Substitutions in a minibinder against a PhoU domain-containing protein

A valine in one of the target's loops stood out at this site, because both helices of the starting binder leaned against it. The target was a PhoU domain-containing protein from Marinilabiliales, possibly just one domain of it, and the binder was a 66-residue miniprotein.

Target sequence: MDQSQMNRKHMIEATVTYLDENATIWQSIAKIGEVKNKIGNISLAINDAAELQSDSKVTMGKVKLTLKRTICEKADIVNDIVEVYAVMNSKDKLAGKMADSASDLFKMKNDDMLRRVKLIIGKATDLQEPLAADYGLNTEQVSDLKADYDHFLELNGQPREYQIKSSMATHSLEELFTEANDLLSNQLDNLIKIFKRRDANFYHGYLKARMVVDY

Starting binder: SSSSSSSSLRLLFRLIYRLVREAKKEKKAKSGDDDEDVDDVELSDEEKEAVIRKALERLREIEKNQ

Structure prediction before any mutation:
Amino acid sequence: MDQSQMNRKHMIEATVTYLDENATIWQSIAKIGEVKNKIGNISLAINDAAELQSDSKVTMGKVKLTLKRTICEKADIVNDIVEVYAVMNSKDKLAGKMADSASDLFKMKNDDMLRRVKLIIGKATDLQEPLAADYGLNTEQVSDLKADYDHFLELNGQPREYQIKSSMATHSLEELFTEANDLLSNQLDNLIKIFKRRDANFYHGYLKARMVVDY
Amino acid sequence: SSSSSSSSLRLLFRLIYRLVREAKKEKKAKSGDDDEDVDDVELSDEEKEAVIRKALERLREIEKNQ
Repeated sequence: MDQSQMNRKHMIEATVTYLDENATIWQSIAKIGEVKNKIGNISLAINDAAELQSDSKVTMGKVKLTLKRTICEKADIVNDIVEVYAVMNSKDKLAGKMADSASDLFKMKNDDMLRRVKLIIGKATDLQEPLAADYGLNTEQVSDLKADYDHFLELNGQPREYQIKSSMATHSLEELFTEANDLLSNQLDNLIKIFKRRDANFYHGYLKARMVVDY
Repeated sequence: SSSSSSSSLRLLFRLIYRLVREAKKEKKAKSGDDDEDVDDVELSDEEKEAVIRKALERLREIEKNQ
């Protein structure tokens, strides 16, 4: 987070704190409370995003590798259940398609692994009733595998895997600041104008809290 | 409005960053080195893998609950 963003973050925090310290003045106006709470939640999200920017040394490649390993481990469990079903029901073609181990799946090129895992998910879904009833398949096992598969598809399409976490963190901060500024400038500032004449000291203190100060 | 798939990746990386920092804080606390900067604590490849696995589990839980 750069100095300009840090100064804006401090302004958001000061504004929320000022309103909390003066709640008896404005608390009867429900819309002020509603907008303040939205800004407060964004302030917390900015803090989380700022901390994440400074301390991760996890690459996209490590995320993809770990996720691939997780997929292969989960697929092996589901795969083995479907294979036993296929053997016991004399479905030789299905049994042959379900014979890959976690290691076999992991050694595949990513596109080949994804194609096989899609088949495993599809068969486990089609056969869910008998597999759950008689072969111990937990539906959560299939849904967990499907979620990992879908996330890997999203990661597999990323051309800038080594740079993404810095770009994502910076982009996320800019979105949060944009949302906070919209709430401040288009909603909260207008609501607090109610007090411009009703309670001038409160209004002027609000304006001070809203000032972006260099630190 | 942006794509929901882009939002999932952003959430995943936010979870990974948070859990990495938590793991570093725990590792620092066990060592008793209060003067060491948390950002200077190193995680092994196994510790990073554990963090990523935990982040993926948390992401699934969030997506299930919406």

All structures and binding outcomes here came from computation, not measurement. Substitutions were always in the binder, and each trial was compared with the parent sequence, meaning the best design up to that point.

Trial 1. The substitutions were S to R at position 8 and R to K at position 18, both in helix 1. S8 had only grazed target E154, and R18 had no lasting contact. The variant was predicted to bind more weakly. R8 formed a salt bridge with E154, while K18 stayed free. An exposed ion pair competes with water, which may be why the bridge did not pay off.

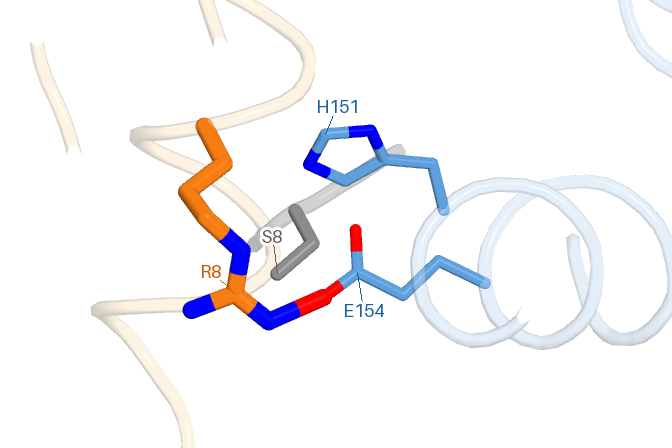
S to R at position 8 near target H151 and E154, with the old side chain in gray, the new one in orange and target residues in blue. Only one of the repeated predictions is pictured each time, with dashes for its possible hydrogen bonds; some don't hold up in repeat predictions, and the text doesn't count them.

Trial 2. S to R at position 8, beside target E154, was paired with R to Y at position 14, where the helix 1 arginine had no steady partner. This was predicted to weaken binding. R8 again bridged to E154, and Y14 found nothing to hold. The shared R8 was a suspect, though it was never tested alone.

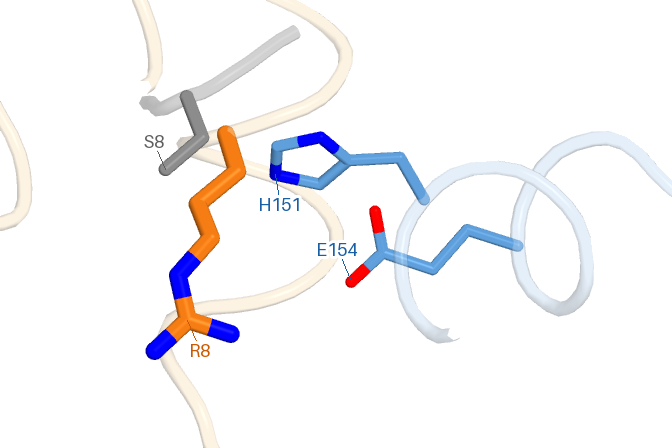
S to R at position 8, with target H151 and E154.

Trial 3. S to R at position 8 came with I to P at position 52. Whereas S8 merely brushed the target, I52 in helix 2 rested on target V58, K62, V63 and T66. The design was predicted to bind far more weakly, and no reliable bound arrangement emerged. Proline lacks a backbone NH and probably disrupted the helix just where it met this hydrophobic patch.

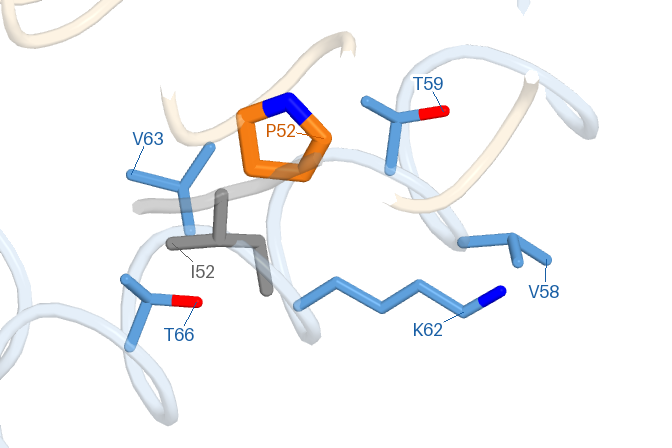
I to P at position 52, with target V58, T59, K62, V63 and T66.

Trial 4. Helix 2 received D to N at position 45 and R to G at position 60, whose original residues had formed salt bridges with target K62 and D144, respectively. Predicted binding was essentially unchanged, and the parent sequence was kept. N45 hydrogen bonded to K62, G60 made no contact, and binder F13 reached target M168. Either the bridges were worth little here or the new contacts offset their loss.

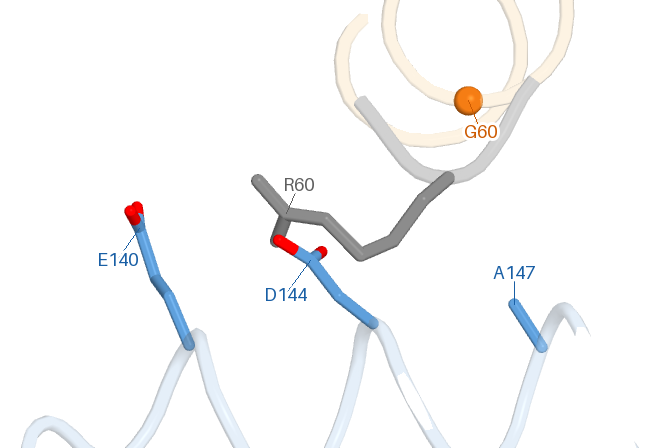
R to G at position 60, with target E140, D144 and A147.

Trial 5. Helix 1 took R to Y at position 14 and R to H at position 21. R14 had been unengaged, and R21 had skimmed target E51 and S54. The pair was predicted to strengthen binding and was carried forward. Y14 lay against target L52, H21 still skimmed E51, and binder R53 picked up target T70. Covering a leucine with an aromatic ring plausibly helped, but Y14 had made no such contact in trial 2, so any benefit seemed to depend on the accompanying substitution.

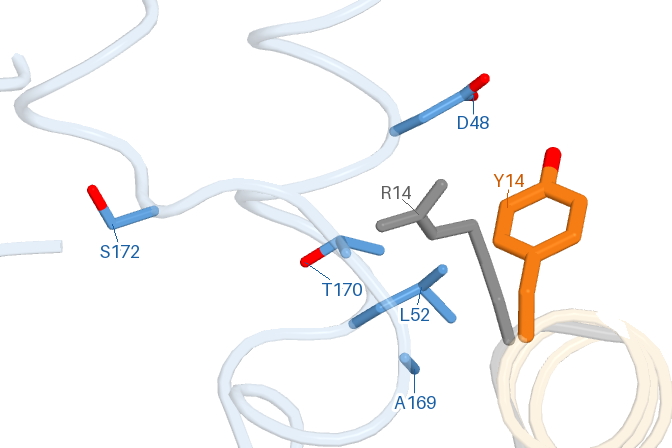
R to Y at position 14, with target D48, L52, A169, T170 and S172.

Trial 6. The substitutions were S to A at position 6 and Y to L at position 17, in helix 1. S6 had been at the fringe of target E154. Y17 had touched target L52, S56, I164, K165 and S166, hydrogen bonding to the backbone of residues 164 to 166. The variant was predicted to bind more tightly and became the parent sequence. L17 retained L52 and that same stretch without the hydrogen bonds, binder V20 settled against target S56, and A6 was free. Leucine may have fitted more easily, or alanine may have steadied the helix.

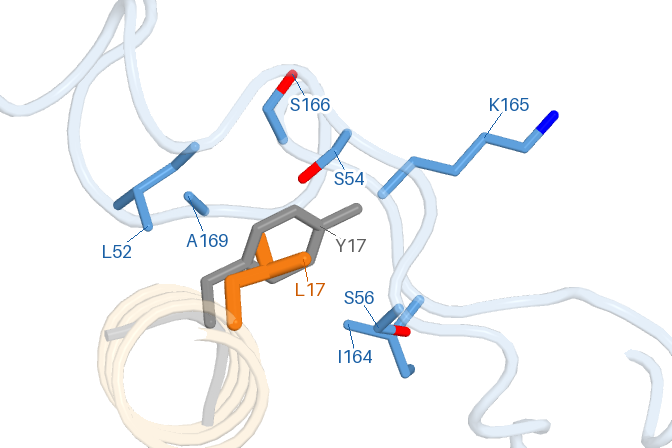
Y to L at position 17, with target L52, S54, S56, I164, K165, S166 and A169.

Trial 7. L to Q at position 11 replaced a helix 1 residue with no steady target contact, and L to Y at position 59 replaced a helix 2 residue lying on target H151. Together they were predicted to weaken binding. Q11 stayed unengaged and Y59 kept H151, but binder R60 traded target S143 and D144 for D148 and approached the like-charged K74. Binder K64 also lost its packing against target E140. The larger ring may have displaced this end of the helix.

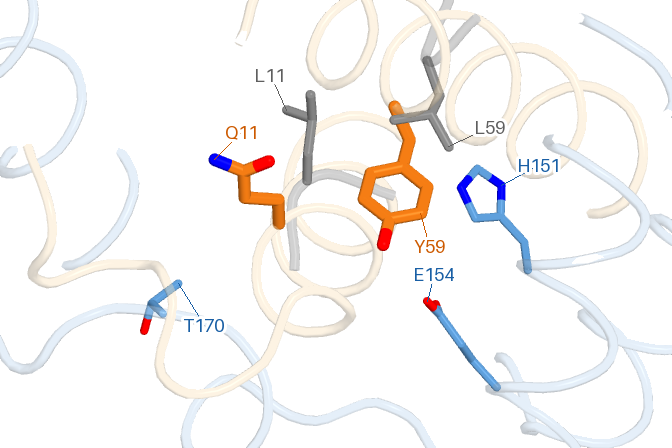
L to Y at position 59 and L to Q at position 11, with target H151, E154 and T170.

Trial 8. This trial combined D to G at position 39, K to Q at position 48 and L to F at position 56. D39, in a loop, had grazed target S54. In helix 2, K48 had touched target K57, V58 and K62, with a hydrogen bond to the K57 backbone, and L56 had touched target L67. The result was predicted to bind more tightly, so all three were kept. G39 made no contact, Q48 held only V58, and F56 spanned V63 and L67. Binder R18 also gained a salt bridge to target D48. Fuller hydrophobic coverage and less positive charge beside the target's lysines were both plausible contributors.

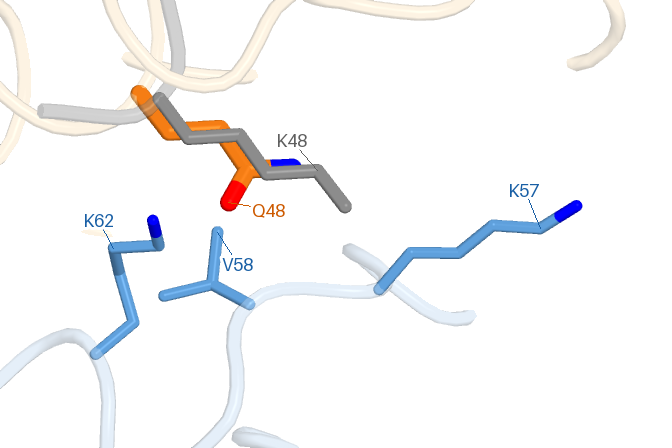
K to Q at position 48, with target K57, V58 and K62.

Trial 9. Helix 2 was given I to Q at position 52 and K to L at position 64. I52 had covered target V58, K62, V63 and T66, and K64 had formed salt bridges with target E140 and D144. The design was predicted to bind more weakly. Q52 hydrogen bonded to T66 but lost K62, and L64 touched nothing. A polar amide between valines probably fitted poorly, and the lost bridges may have added to the cost.

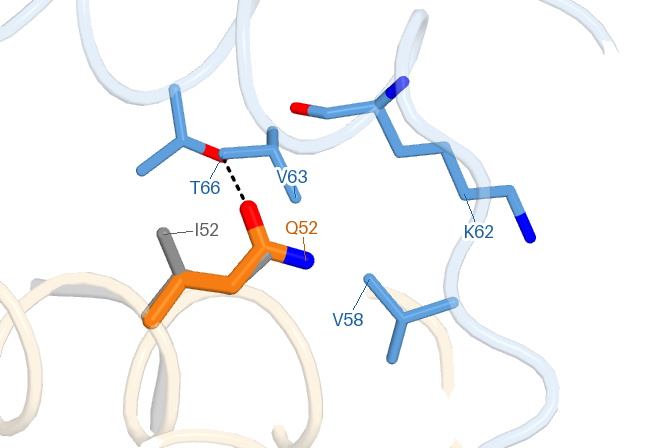
I to Q at position 52, with target V58, K62, V63 and T66.

Trial 10. The substitutions were F to W at position 13 and R to W at position 53. F13, in helix 1, had nestled among target M60, L155, I164, M168 and A169. R53, in helix 2, had hydrogen bonded to target T70 and paired with E73, despite the nearby positive R69. These changes were predicted to weaken binding. W13 reached the same residues as before, while W53 only brushed T66 and T70. The extra bulk apparently gained nothing to repay the lost polar contacts.

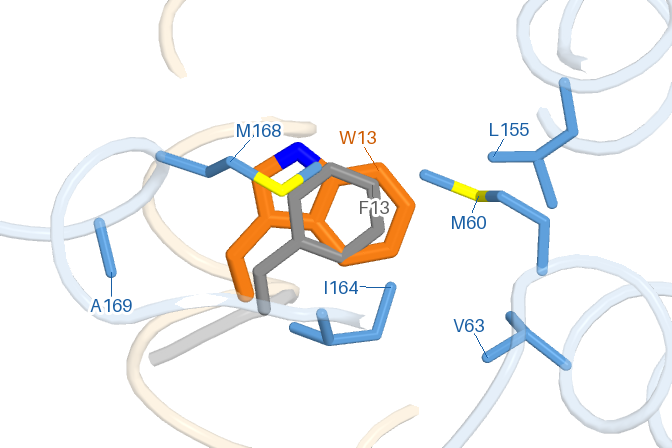
F to W at position 13, with target M60, V63, L155, I164, M168 and A169.

Trial 11. Helix 1 took S to N at position 5, R to N at position 10 and I to F at position 16. S5 had touched target E154, and I16 target V58 and V63. R10 had run along target A169, T170 and H171, hydrogen bonding to the T170 backbone. The variant was predicted to bind more weakly. N5 loosened from E154, N10 kept only H171, and F16 left V63 while picking up target S56 and I164. Binder F13 lost target L155 and A169, suggesting that the helix had shifted.

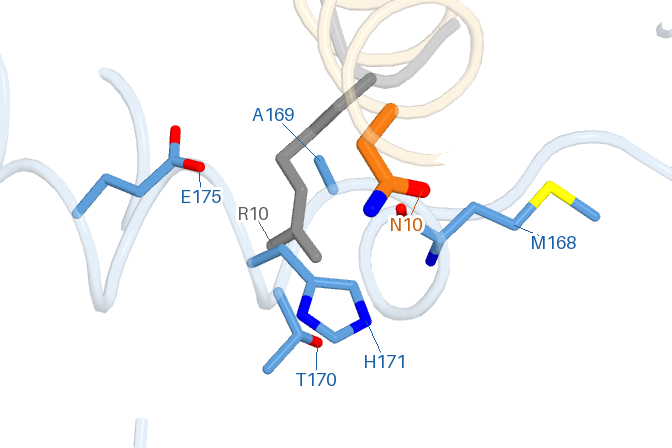
R to N at position 10, with target M168, A169, T170, H171 and E175.

Trial 12. Y to I at position 14 was combined with I to W at position 52. Y14 had by then hydrogen bonded to target D48 and touched L52 and A169, while I52 sat on the patch around target V58 and V63. The combination was predicted to weaken binding greatly. I14 kept only A169. W52 retained the isoleucine's partners, but binder D45 and Q48 lost their holds on target K62 and V58. The indole may have wedged helix 2 outward while helix 1 lost some of its grip.

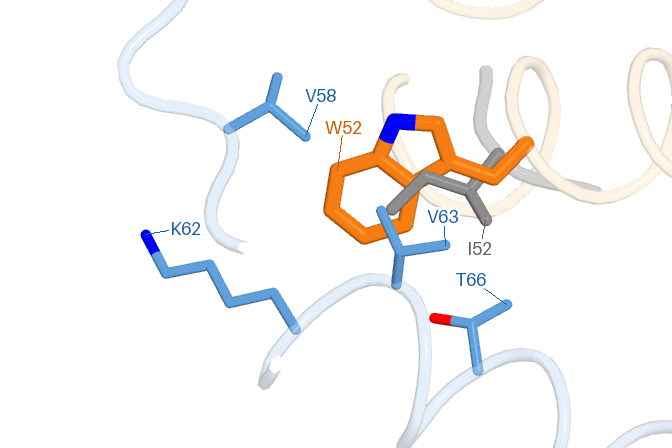
I to W at position 52, with target V58, K62, V63 and T66.

Trial 13. The substitutions were R to E at position 10, F to M at position 13 and E to V at position 42. R10 had held the target loop around T170, F13 had filled the hollow by target M60 and M168, and E42, in the binder's loop, had paired with target K57. The design was predicted to bind more weakly. E10 and V42 made no steady contact, and M13 touched only target Y162 and I164. Flexible methionine seemed a poor stand-in for the ring, though any of the three changes could have been responsible.

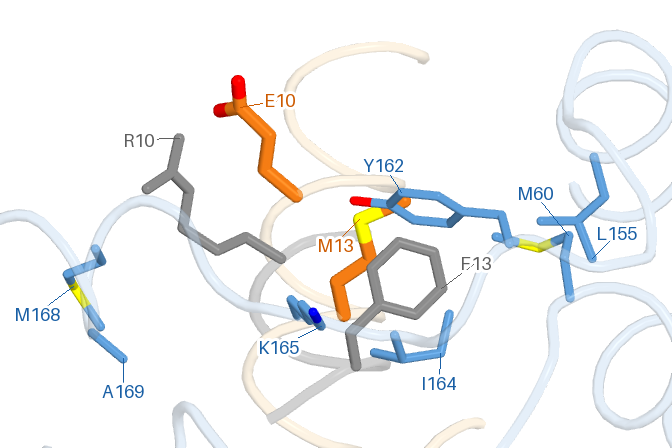
F to M at position 13 and R to E at position 10, with target M60, L155, Y162, I164, K165, M168 and A169.

Trial 14. Helix 2 received I to V at position 52, F to W at position 56 and E to R at position 63. I52 had covered target V58, K62, V63 and T66, F56 had covered V63 and L67, and E63 had hydrogen bonded to target H151. This set was predicted to weaken binding. W56 added H151 and L155 and hydrogen bonded to T66 and the V63 backbone, but V52 lost V58 and K62, and R63 had no partner. The tryptophan's wider reach apparently did not make up for those losses.

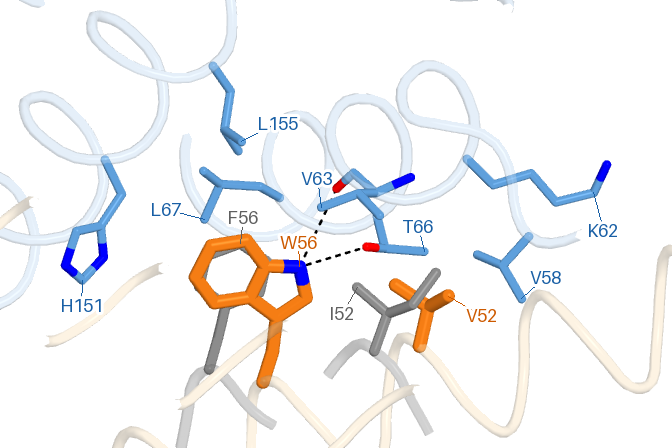
F to W at position 56 and I to V at position 52, with target V58, K62, V63, T66, L67, H151 and L155.

Trial 15. This trial made R to Q at position 10, K to H at position 24 and R to S at position 60. R10 had lain along target A169 to H171, K24 had grazed target D55 and S56, and R60 had engaged target S143, D144 and A147. The variant was predicted to bind more weakly. Q10 kept only H171, H24 was free, and S60 hardly reached D144. Since removing R60 had been tolerated in trial 4, albeit in an earlier parent sequence, the loss of R10 was the likelier cause.

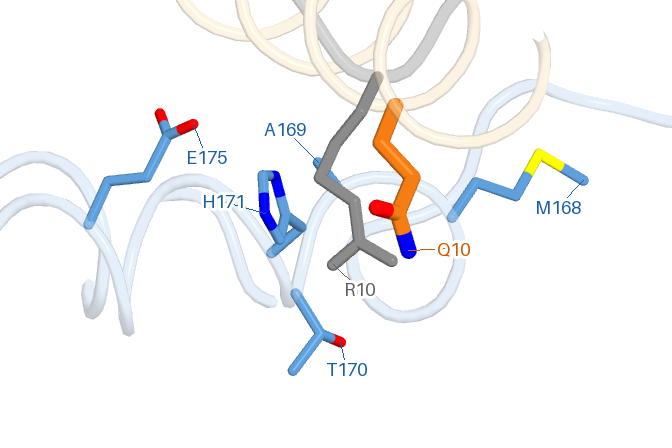
R to Q at position 10, with target M168, A169, T170, H171 and E175.

Trial 16. The substitutions were R to K at position 10, D to K at position 45 and F to G at position 56. R10 had bonded to the backbone of target T170, D45 had paired with target K62, and F56 had rested on target V63 and L67. The design was predicted to bind much more weakly and could not be placed on the target with confidence. Glycine probably left a cavity and loosened helix 2, K45 would have faced a like charge, and K10 lacked arginine's broad hydrogen-bonding group.

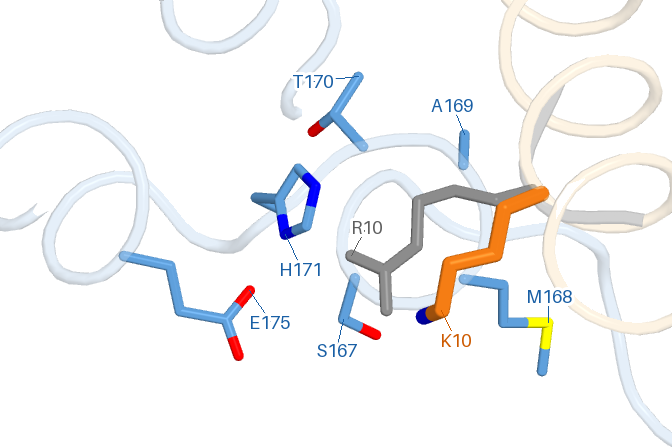
R to K at position 10, with the variant laid onto the earlier design's pose beside target S167, M168, A169, T170, H171 and E175.

Trial 17. L to A at position 17 accompanied R to E at position 60 and E to R at position 63. L17 had touched target I164, K165 and S166, R60 had bridged to target D144, and E63 had bonded to target H151. The three were predicted to weaken binding. A17 touched only target L52. R63 took over the D144 bridge, while E60 paired with target K74 but sat close to the acidic D144 and D148. That repulsion and the lost leucine packing were both likely costs.

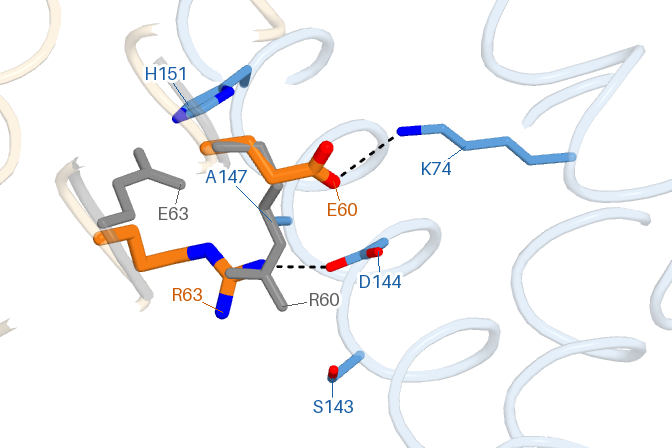
R to E at position 60 and E to R at position 63, with target K74, S143, D144, A147 and H151.

The best design was the one from trial 8, which carried A6, Y14, L17, H21, G39, Q48 and F56. It was predicted to bind far more tightly than the starting binder, with a confidently modelled interface.

Final binder: SSSSSASSLRLLFYLILRLVHEAKKEKKAKSGDDDEDVGDVELSDEEQEAVIRKAFERLREIEKNQ

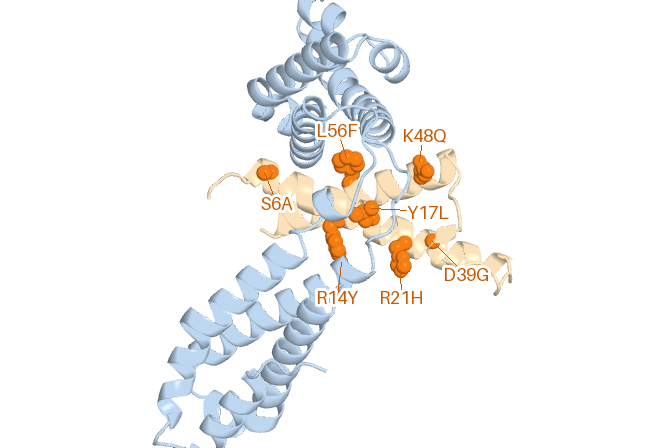
The whole final complex, with the target in pale blue, the binder in pale orange and side chains that differ from the start as orange spheres.

Because substitutions always came in groups, the preferences at single positions were inferences. On helix 1, the predictions favored phenylalanine at 13 in the hollow formed by target M60, L155, I164 and M168, with isoleucine at 16 against V58 and V63 and leucine at 17 along I164 to S166. They also favored tyrosine at 14 by target D48 and L52, and arginine at 10, long enough to follow the target loop and bond to the T170 backbone.

On helix 2, the predictions favored isoleucine at 52 and phenylalanine at 56 over target V58, V63 and L67, with neutral glutamine at 48 near the target's lysines. Around that core, the favored design placed acidic residues at 42 and 45 opposite target K57 and K62, basic ones at 53, 60 and 64 opposite target E73, D144 and E140, and glutamate at 63 by target H151, although the bridges at 45 and 60 appeared dispensable in one trial. The predictions argued against proline or glycine in the core of helix 2, tryptophan at the packed positions, a smaller or polar residue at 52, like charges facing each other, and counting on an extra exposed salt bridge to tighten binding.